A minibinder against a Pseudomonas RES domain-containing protein

The binder covers a patch of loops, strands and helical segments on a RES domain-containing protein from Pseudomonas. This surface mixes aromatic and aliphatic side chains with threonines and several acidic residues.

Target sequence: MSKSFVRLDTFLSNDKKHIFSRCQFVFPSTTIGDYNQTTLTNTLIVAFEDLTTRLNKYHLKKCTLKNINTELPLLISHNIRNSCLPIGVESFDGDQAAFFLIEHEEKIALKPWNSNSITLENLSLLKFKHEIIITTEKLKKQKTFLTNHSST

Starting binder sequence: MTRDELIYRIHEFRQAALRVAGDPDAVRAVHREFSREMLARRERSGVEVSREEIRAALRQTLERHGLPSPV

Folding the sequences together gives this model.
Amino acid sequence: MSKSFVRLDTFLSNDKKHIFSRCQFVFPSTTIGDYNQTTLTNTLIVAFEDLTTRLNKYHLKKCTLKNINTELPLLISHNIRNSCLPIGVESFDGDQAAFFLIEHEEKIALKPWNSNSITLENLSLLKFKHEIIITTEKLKKQKTFLTNHSST
Amino acid sequence: MTRDELIYRIHEFRQAALRVAGDPDAVRAVHREFSREMLARRERSGVEVSREEIRAALRQTLERHGLPSPV
């Protein structure tokens, strides 16, 4: 399976003064991020670079299936920087996600901002980090392309 | 007000509201200020973005962060 969970679109504003992006993460059971929340591409790049830094130092907290509904909100409310989502961008505002070690397996716990329920996906932190790095480079290339190829 | 302007102004609103997120009265003041300015801008510059879209975008920004949203 080589399909990325990152859905991304980067485009020039109609007045050609800004570069905008839309972004969301698509998992088998749920989606995190609002693809209708357009953001500035530079802000998204900074958020992805910050996320990469946080993922390099990421601590996997042990949790049980019974406790995940309590533990994810507490982890994020304690410090938003515990999130495994980009922060500081409109795309992911209010969403919660973090990696846990559950029954000796790495899982991502996901709670969209408008959901009462948490879902779990089988995904390793290493694979997630790799996709974030790839996406960051893709964003930078898209920005450079649009900057260099602005049309009248 | 164009859609490009809406995107940019909502980005600015988000940052201003989060700077004062610990003070509900300050959040309400930032919301009133941006709402007033954006609706006035729409009256002067064109109606591509409806009043309802402006109000909804400001409200949703606050709701996503659990911040007070004035009526």
């Amino acid at each position: 399976m080589s399909k990325s969970f990152v859905r991304l679109d980067t485009f020039l504003s109609n007045d050609k003064k800004h570069i905008f992006s839309r972004c969301q993460f698509v998992f088998p059971s749920t989606t995190i991020g609002d693809y209708n929340q357009t953001t500035l591409t530079n802000t998204l790049i900074v958020a992805f670079e910050d996320l990469t830094t946080r993922l390099n130092k990421y601590h996997l907290k042990k949790c049980t299936l019974k406790n995940i509904n309590t533990e994810l909100p507490l982890l994020i409310s304690h410090n938003i920087r515990n999130s495994c989502l980009p922060i500081g961008v409109e795309s992911f505002d209010g969403d919660q996600a973090a990696f846990f070690l559950i029954e000796h397996e790495e899982k991502i716990a996901l709670k969209p901002w408008n959901s009462n329920s948490i879902t779990l996906e089988n995904l390793s932190l290493l694979k997630f980090k790799h996709e974030i790095i790839i996406t960051t480079e893709k964003l930078k290339k898209q920005k450079t392309f649009l900057t260099n190829h602005s049309s009248t | 007000m164009t859609r490009d302007e809406l995107i940019y102004r909502i980005h600015e609103f988000r940052q201003a509201a989060l700077r004062v997120a610990g003070d509900p009265d300050a959040v309400r003041a930032v919301h009133r200020e941006f709402s007033r300015e954006m609706l006035a801008r729409r009256e002067r510059s064109g109606v591509e973005v409806s009043r309802e879209e402006i109000r909804a975008a400001l409200r949703q920004t606050l709701e996503r962060h659990g911040l007070p949203s004035p009526v």

All structures and binding outcomes here are computed, not measured. At the start, the binder's first helix presents D4, I7, Y8, H11 and R14 to the target, and its third helix adds Q60, R64 and H65. Each round makes substitutions in the baseline, the best binder so far, and is judged against it.

1. Is the variant with Y8->A and R64->K a stronger binder than the baseline, or a weaker one? Weaker, by prediction. Binder Y8 lies against target H18 and L40, while binder R64 forms a salt bridge with target D34, hydrogen-bonds to the backbone of D93 and rests on W113. Alanine removes the ring, and lysine keeps the charge without arginine's flat guanidinium group. The variant cannot be placed reliably, so either loss may be responsible.

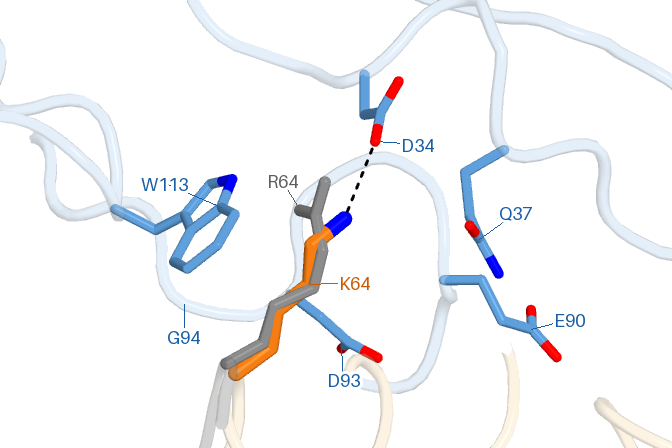
R64->K near target D34, D93 and W113, with the old side chain gray, the new one orange and target residues blue. Each close-up shows one of several predicted models, with close polar atoms joined by dashes; the text goes by what most predictions agree on, which may be fewer bonds.

2. Do I7->V and R64->Q raise binding? No, they lower predicted binding sharply. Binder I7 sits against the target's strand residues F20 and T38, and valine is a carbon shorter. Glutamine, being neutral, cannot reproduce the salt bridge to target D34. With no dependable structure for the variant, the effects cannot be separated.

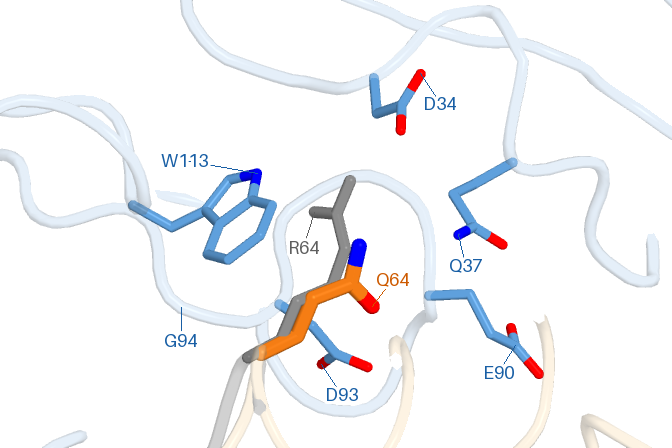
R64->Q overlaid on the baseline pose, near target D34, D93 and W113.

3. With H11->Y and R64->W, does the binder hold onto the target as well as before? No, it is expected to hold far less well. Binder H11 nestles against target L40 and T43 and hydrogen-bonds to E90. Tyrosine may be too large there, and tryptophan offers the acidic loops no positive charge, although the new contacts are uncertain.

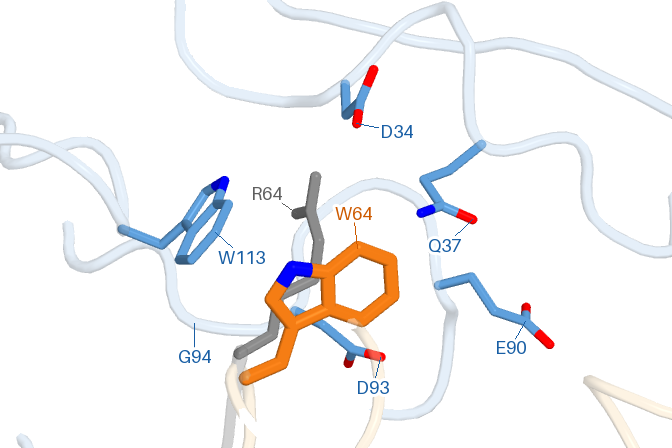
R64->W overlaid on the baseline pose, beside target D34, D93 and W113.

4. Does H11->F make a stronger binder or a weaker one? A weaker one, as modelled. Phenylalanine keeps an aromatic ring but lacks the nitrogens that let histidine hydrogen-bond to target E90. Its placement is unresolved, but this lone substitution suggests that the site prefers a small, polar ring.

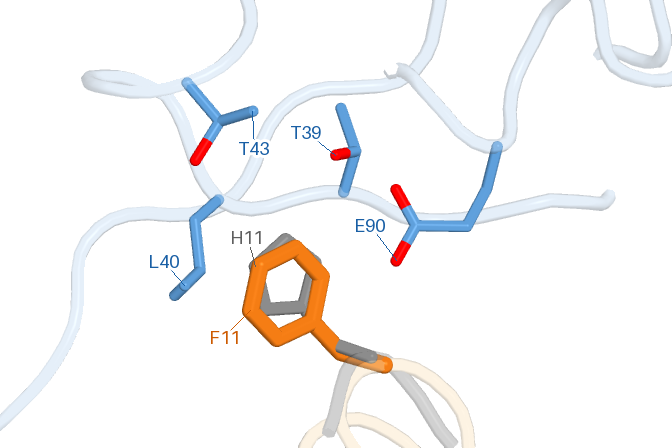
H11->F among target T39, L40, T43 and E90.

5. Does binding improve with D4->K and Y8->V? No, it is predicted to fall steeply. Binder D4 hydrogen-bonds to the backbone of target N14 and D15, despite the nearby negative charge of D15. Lysine would relieve that repulsion but cannot accept hydrogen bonds, and valine may fall short of target H18 and L40. Neither explanation has a reliable structure behind it.

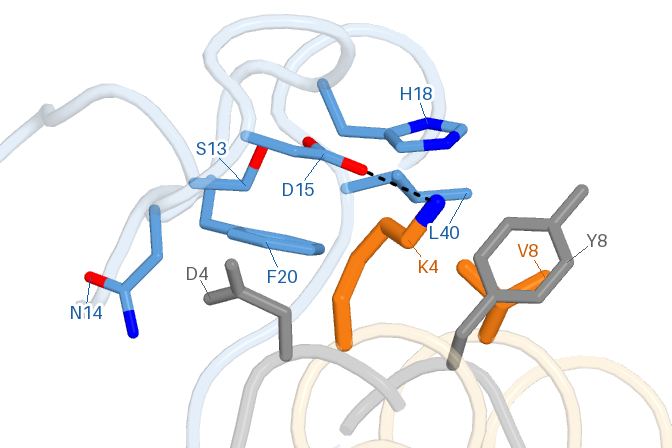
D4->K and Y8->V near target N14, D15, H18 and L40.

6. Does the variant with Y8->L and R14->H keep its hold on the target? Yes, its predicted hold is far better, and it becomes the baseline. Leucine retains the contacts with target H18 and L40 and adds F20, plausibly fitting this nonpolar patch more closely. Histidine trades the salt bridge to target D93 for a hydrogen bond. Elsewhere, binder Q15 gains a hydrogen bond to the backbone of target G88, while binder D4 and Q60 lose touch with target F20 and W113, respectively. Neither substitution can be credited alone.

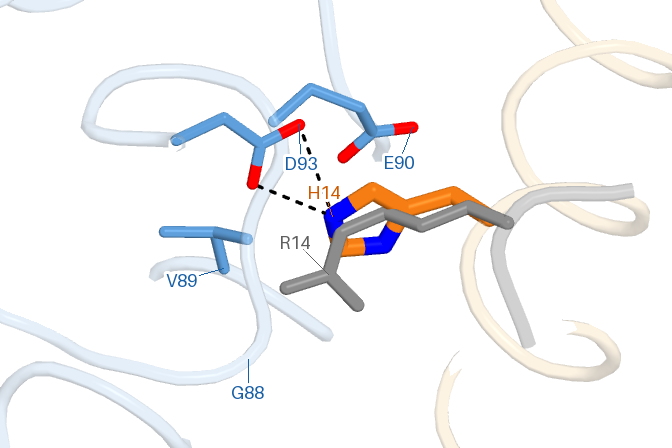
R14->H beside target G88, V89, E90 and D93.

7. Which describes the variant with D4->L and L8->E, stronger or weaker? Much weaker in the prediction, with no clear binding geometry. Leucine cannot replace the hydrogen bonds from binder D4 to the target backbone. Glutamate puts a charge where binder L8 meets target F20 and L40, probably a costly place to shed water.

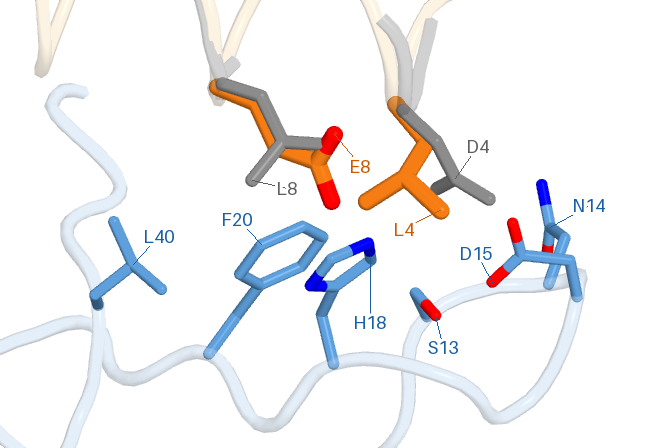
D4->L and L8->E overlaid on the baseline pose, near target N14, D15, F20 and L40.

8. Do Q15->I and R64->H strengthen binding? No, computed binding drops greatly. Isoleucine's side chain cannot hydrogen-bond to target G88. Binder R64 now pairs with target D34 and D95, which a shorter, mostly neutral histidine is unlikely to manage. Where the new side chains settle is unclear.

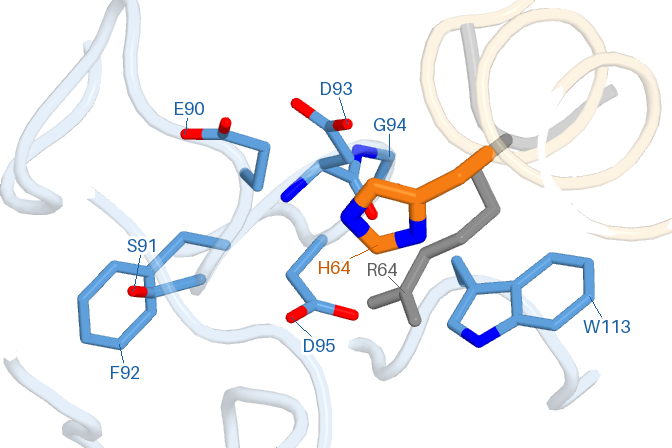
R64->H overlaid on the baseline pose, near target D93, D95 and W113.

9. After Q60->E and R64->W, does the binder hold on as well? No, far less well, by prediction. Binder Q60 only grazes target D34 and Q37. Making it acidic while removing the arginine's salt bridges probably leaves the third helix poorly matched to the acidic loops, though no trustworthy structure shows this.

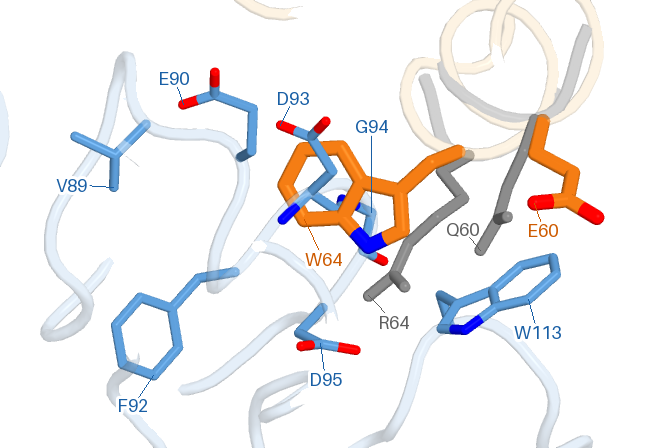
R64->W and Q60->E overlaid on the baseline pose, with target D93, D95 and W113.

10. Is the binder stronger or weaker with D4->N and Q60->H? It is predicted to be weaker. Asparagine touches target S13 but loses the backbone hydrogen bonds to N14 and D15. Histidine hydrogen-bonds to target D34 and leans on W113, and binder R64 gains a bond to the backbone of target S91. The losses at position 4 may outweigh these gains.

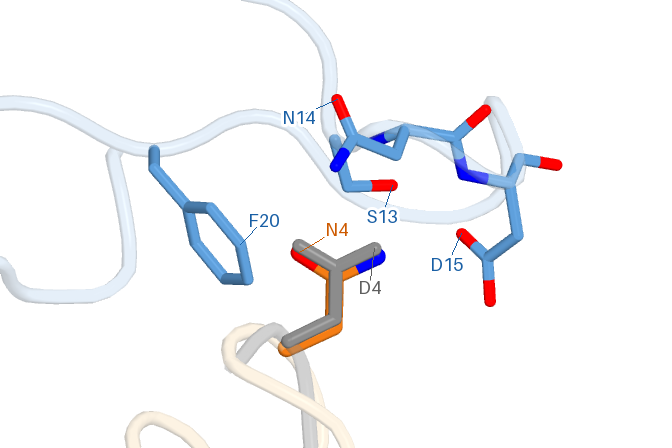
D4->N beside target S13, N14, D15 and F20.

11. Does D4->H raise binding? No, modelled binding falls a long way. The variant has no reliable placement, but the substitution stands alone. Aspartate's compact fit and hydrogen bonds to the target loop appear to be worth more than relief from the like charge on target D15.

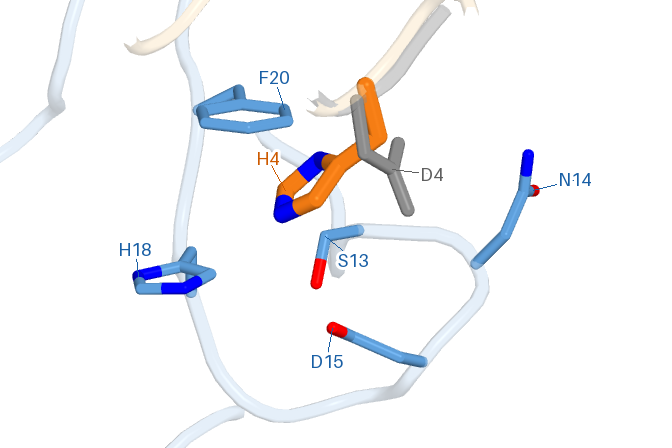
D4->H overlaid on the baseline pose, near target S13, N14 and D15.

12. Is the target held as firmly with L8->Y and I10->P? No, the expected hold is much poorer, and the bound arrangement is uncertain. Tyrosine restores a bulky ring where leucine meets target H18, F20 and L40. Binder I10 hardly reaches target E90, but proline lacks a backbone amide hydrogen and could distort the first helix.

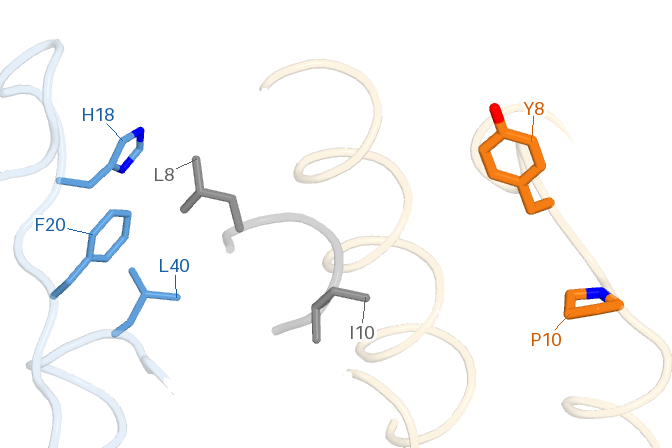
L8->Y and I10->P overlaid on the baseline pose, with target H18, F20 and L40.

13. Do I7->V and H11->R give a stronger binder or a weaker one? A far weaker one, as computed. In this baseline, binder H11 hydrogen-bonds to target T39, T43 and E90. Arginine complements the glutamate's charge but may be too long for that arrangement, while valine trims the side chain facing target F20. The new contacts cannot be assigned with confidence.

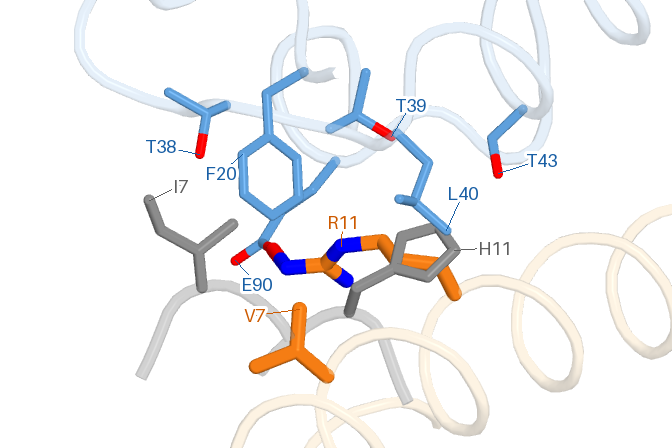
H11->R and I7->V among target F20, T38, T39, T43 and E90.

14. Do I7->V and H14->R increase binding? They do in the prediction, and both enter the baseline. Valine keeps target F20 and T38 and adds T39, while arginine restores the salt bridge to target D93. Binder D4 and Q60 regain target F20 and W113, respectively, and binder Q15 loses its hydrogen bond. Valine is evidently acceptable here, which suggests that its partner substitutions drive the losses in rounds 2 and 13.

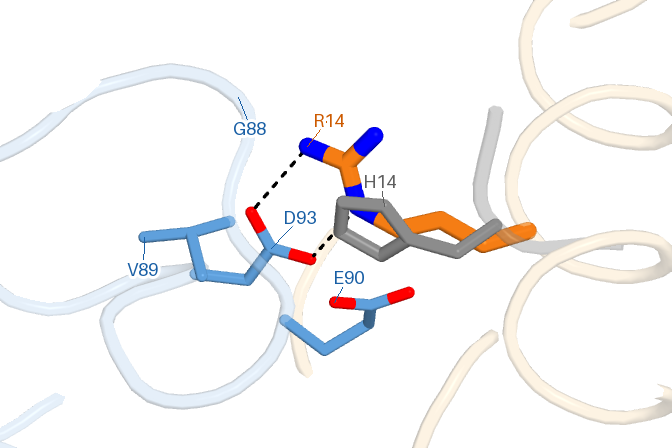
H14->R beside target G88, V89, E90 and D93.

15. Does the H65->N variant hold on as well as before? Yes, it is predicted to hold better, and it becomes the baseline. Both side chains touch and hydrogen-bond to target D93, so their own contacts do not explain the gain. The smaller asparagine may help neighboring binder R64 settle, since that residue gains a salt bridge to target D95 and hydrogen bonds to the backbone of S91 and G94.

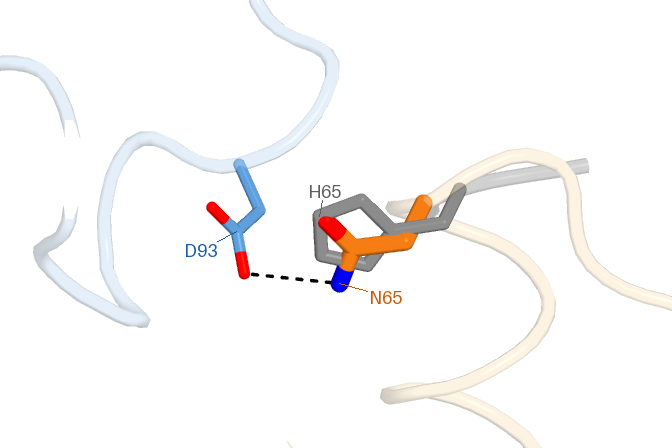
H65->N next to target D93.

16. Is the variant with V7->I and Q60->E stronger or weaker than the baseline? Weaker, as modelled. Isoleucine loses the contact with target T39. Glutamate stays against target W113, but the hydrogen bond to D34 gives way to a close approach of like charges. Binder D4 and R64 also lose their bonds to the backbone of target D15 and S91, respectively. Repulsion is a plausible cause, though either substitution could contribute.

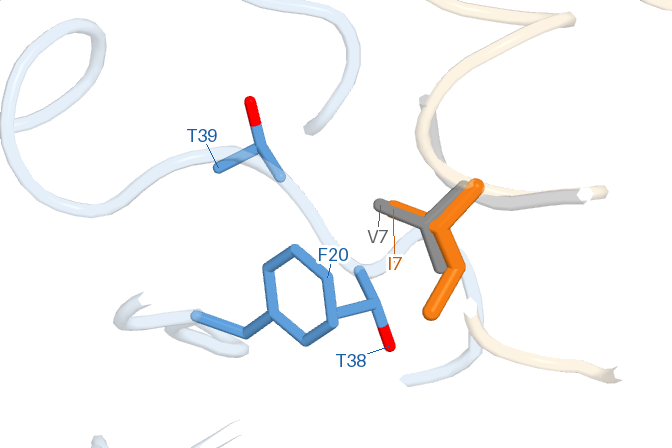
V7->I beside target F20, T38 and T39.

The best design overall comes from round 15. It carries I7->V, Y8->L and H65->N and is predicted to bind far better than the start, with a confidently modelled interface.

Final binder sequence: MTRDELVLRIHEFRQAALRVAGDPDAVRAVHREFSREMLARRERSGVEVSREEIRAALRQTLERNGLPSPV

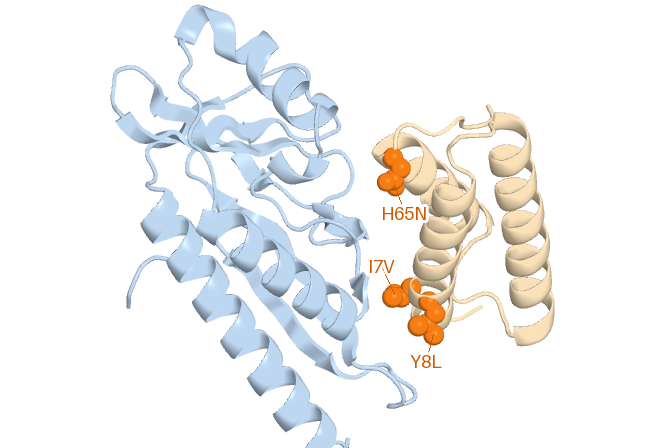
The final complex, with the target pale blue, the binder pale orange and side chains that differ from the start as orange spheres.

On the binder's first helix, the predictions favor modest aliphatic side chains, V7 and L8, over the target's strand surface around F20, T38 and L40. Polar residues flank them: aspartate at 4 for the backbone of target N14 and D15, histidine at 11 for target E90, and arginine at 14 for target D93, where histidine also appears workable.

On the third helix, they favor arginine at 64 to engage target D34, D95 and W113, supported by neutral amides, glutamine at 60 and asparagine at 65. Every variant that replaces binder D4, H11 or R64 has weaker predicted binding, although R64 is only ever changed alongside another residue. Paired substitutions likewise suggest avoiding negative charge at 8 or 60 and proline within the first helix.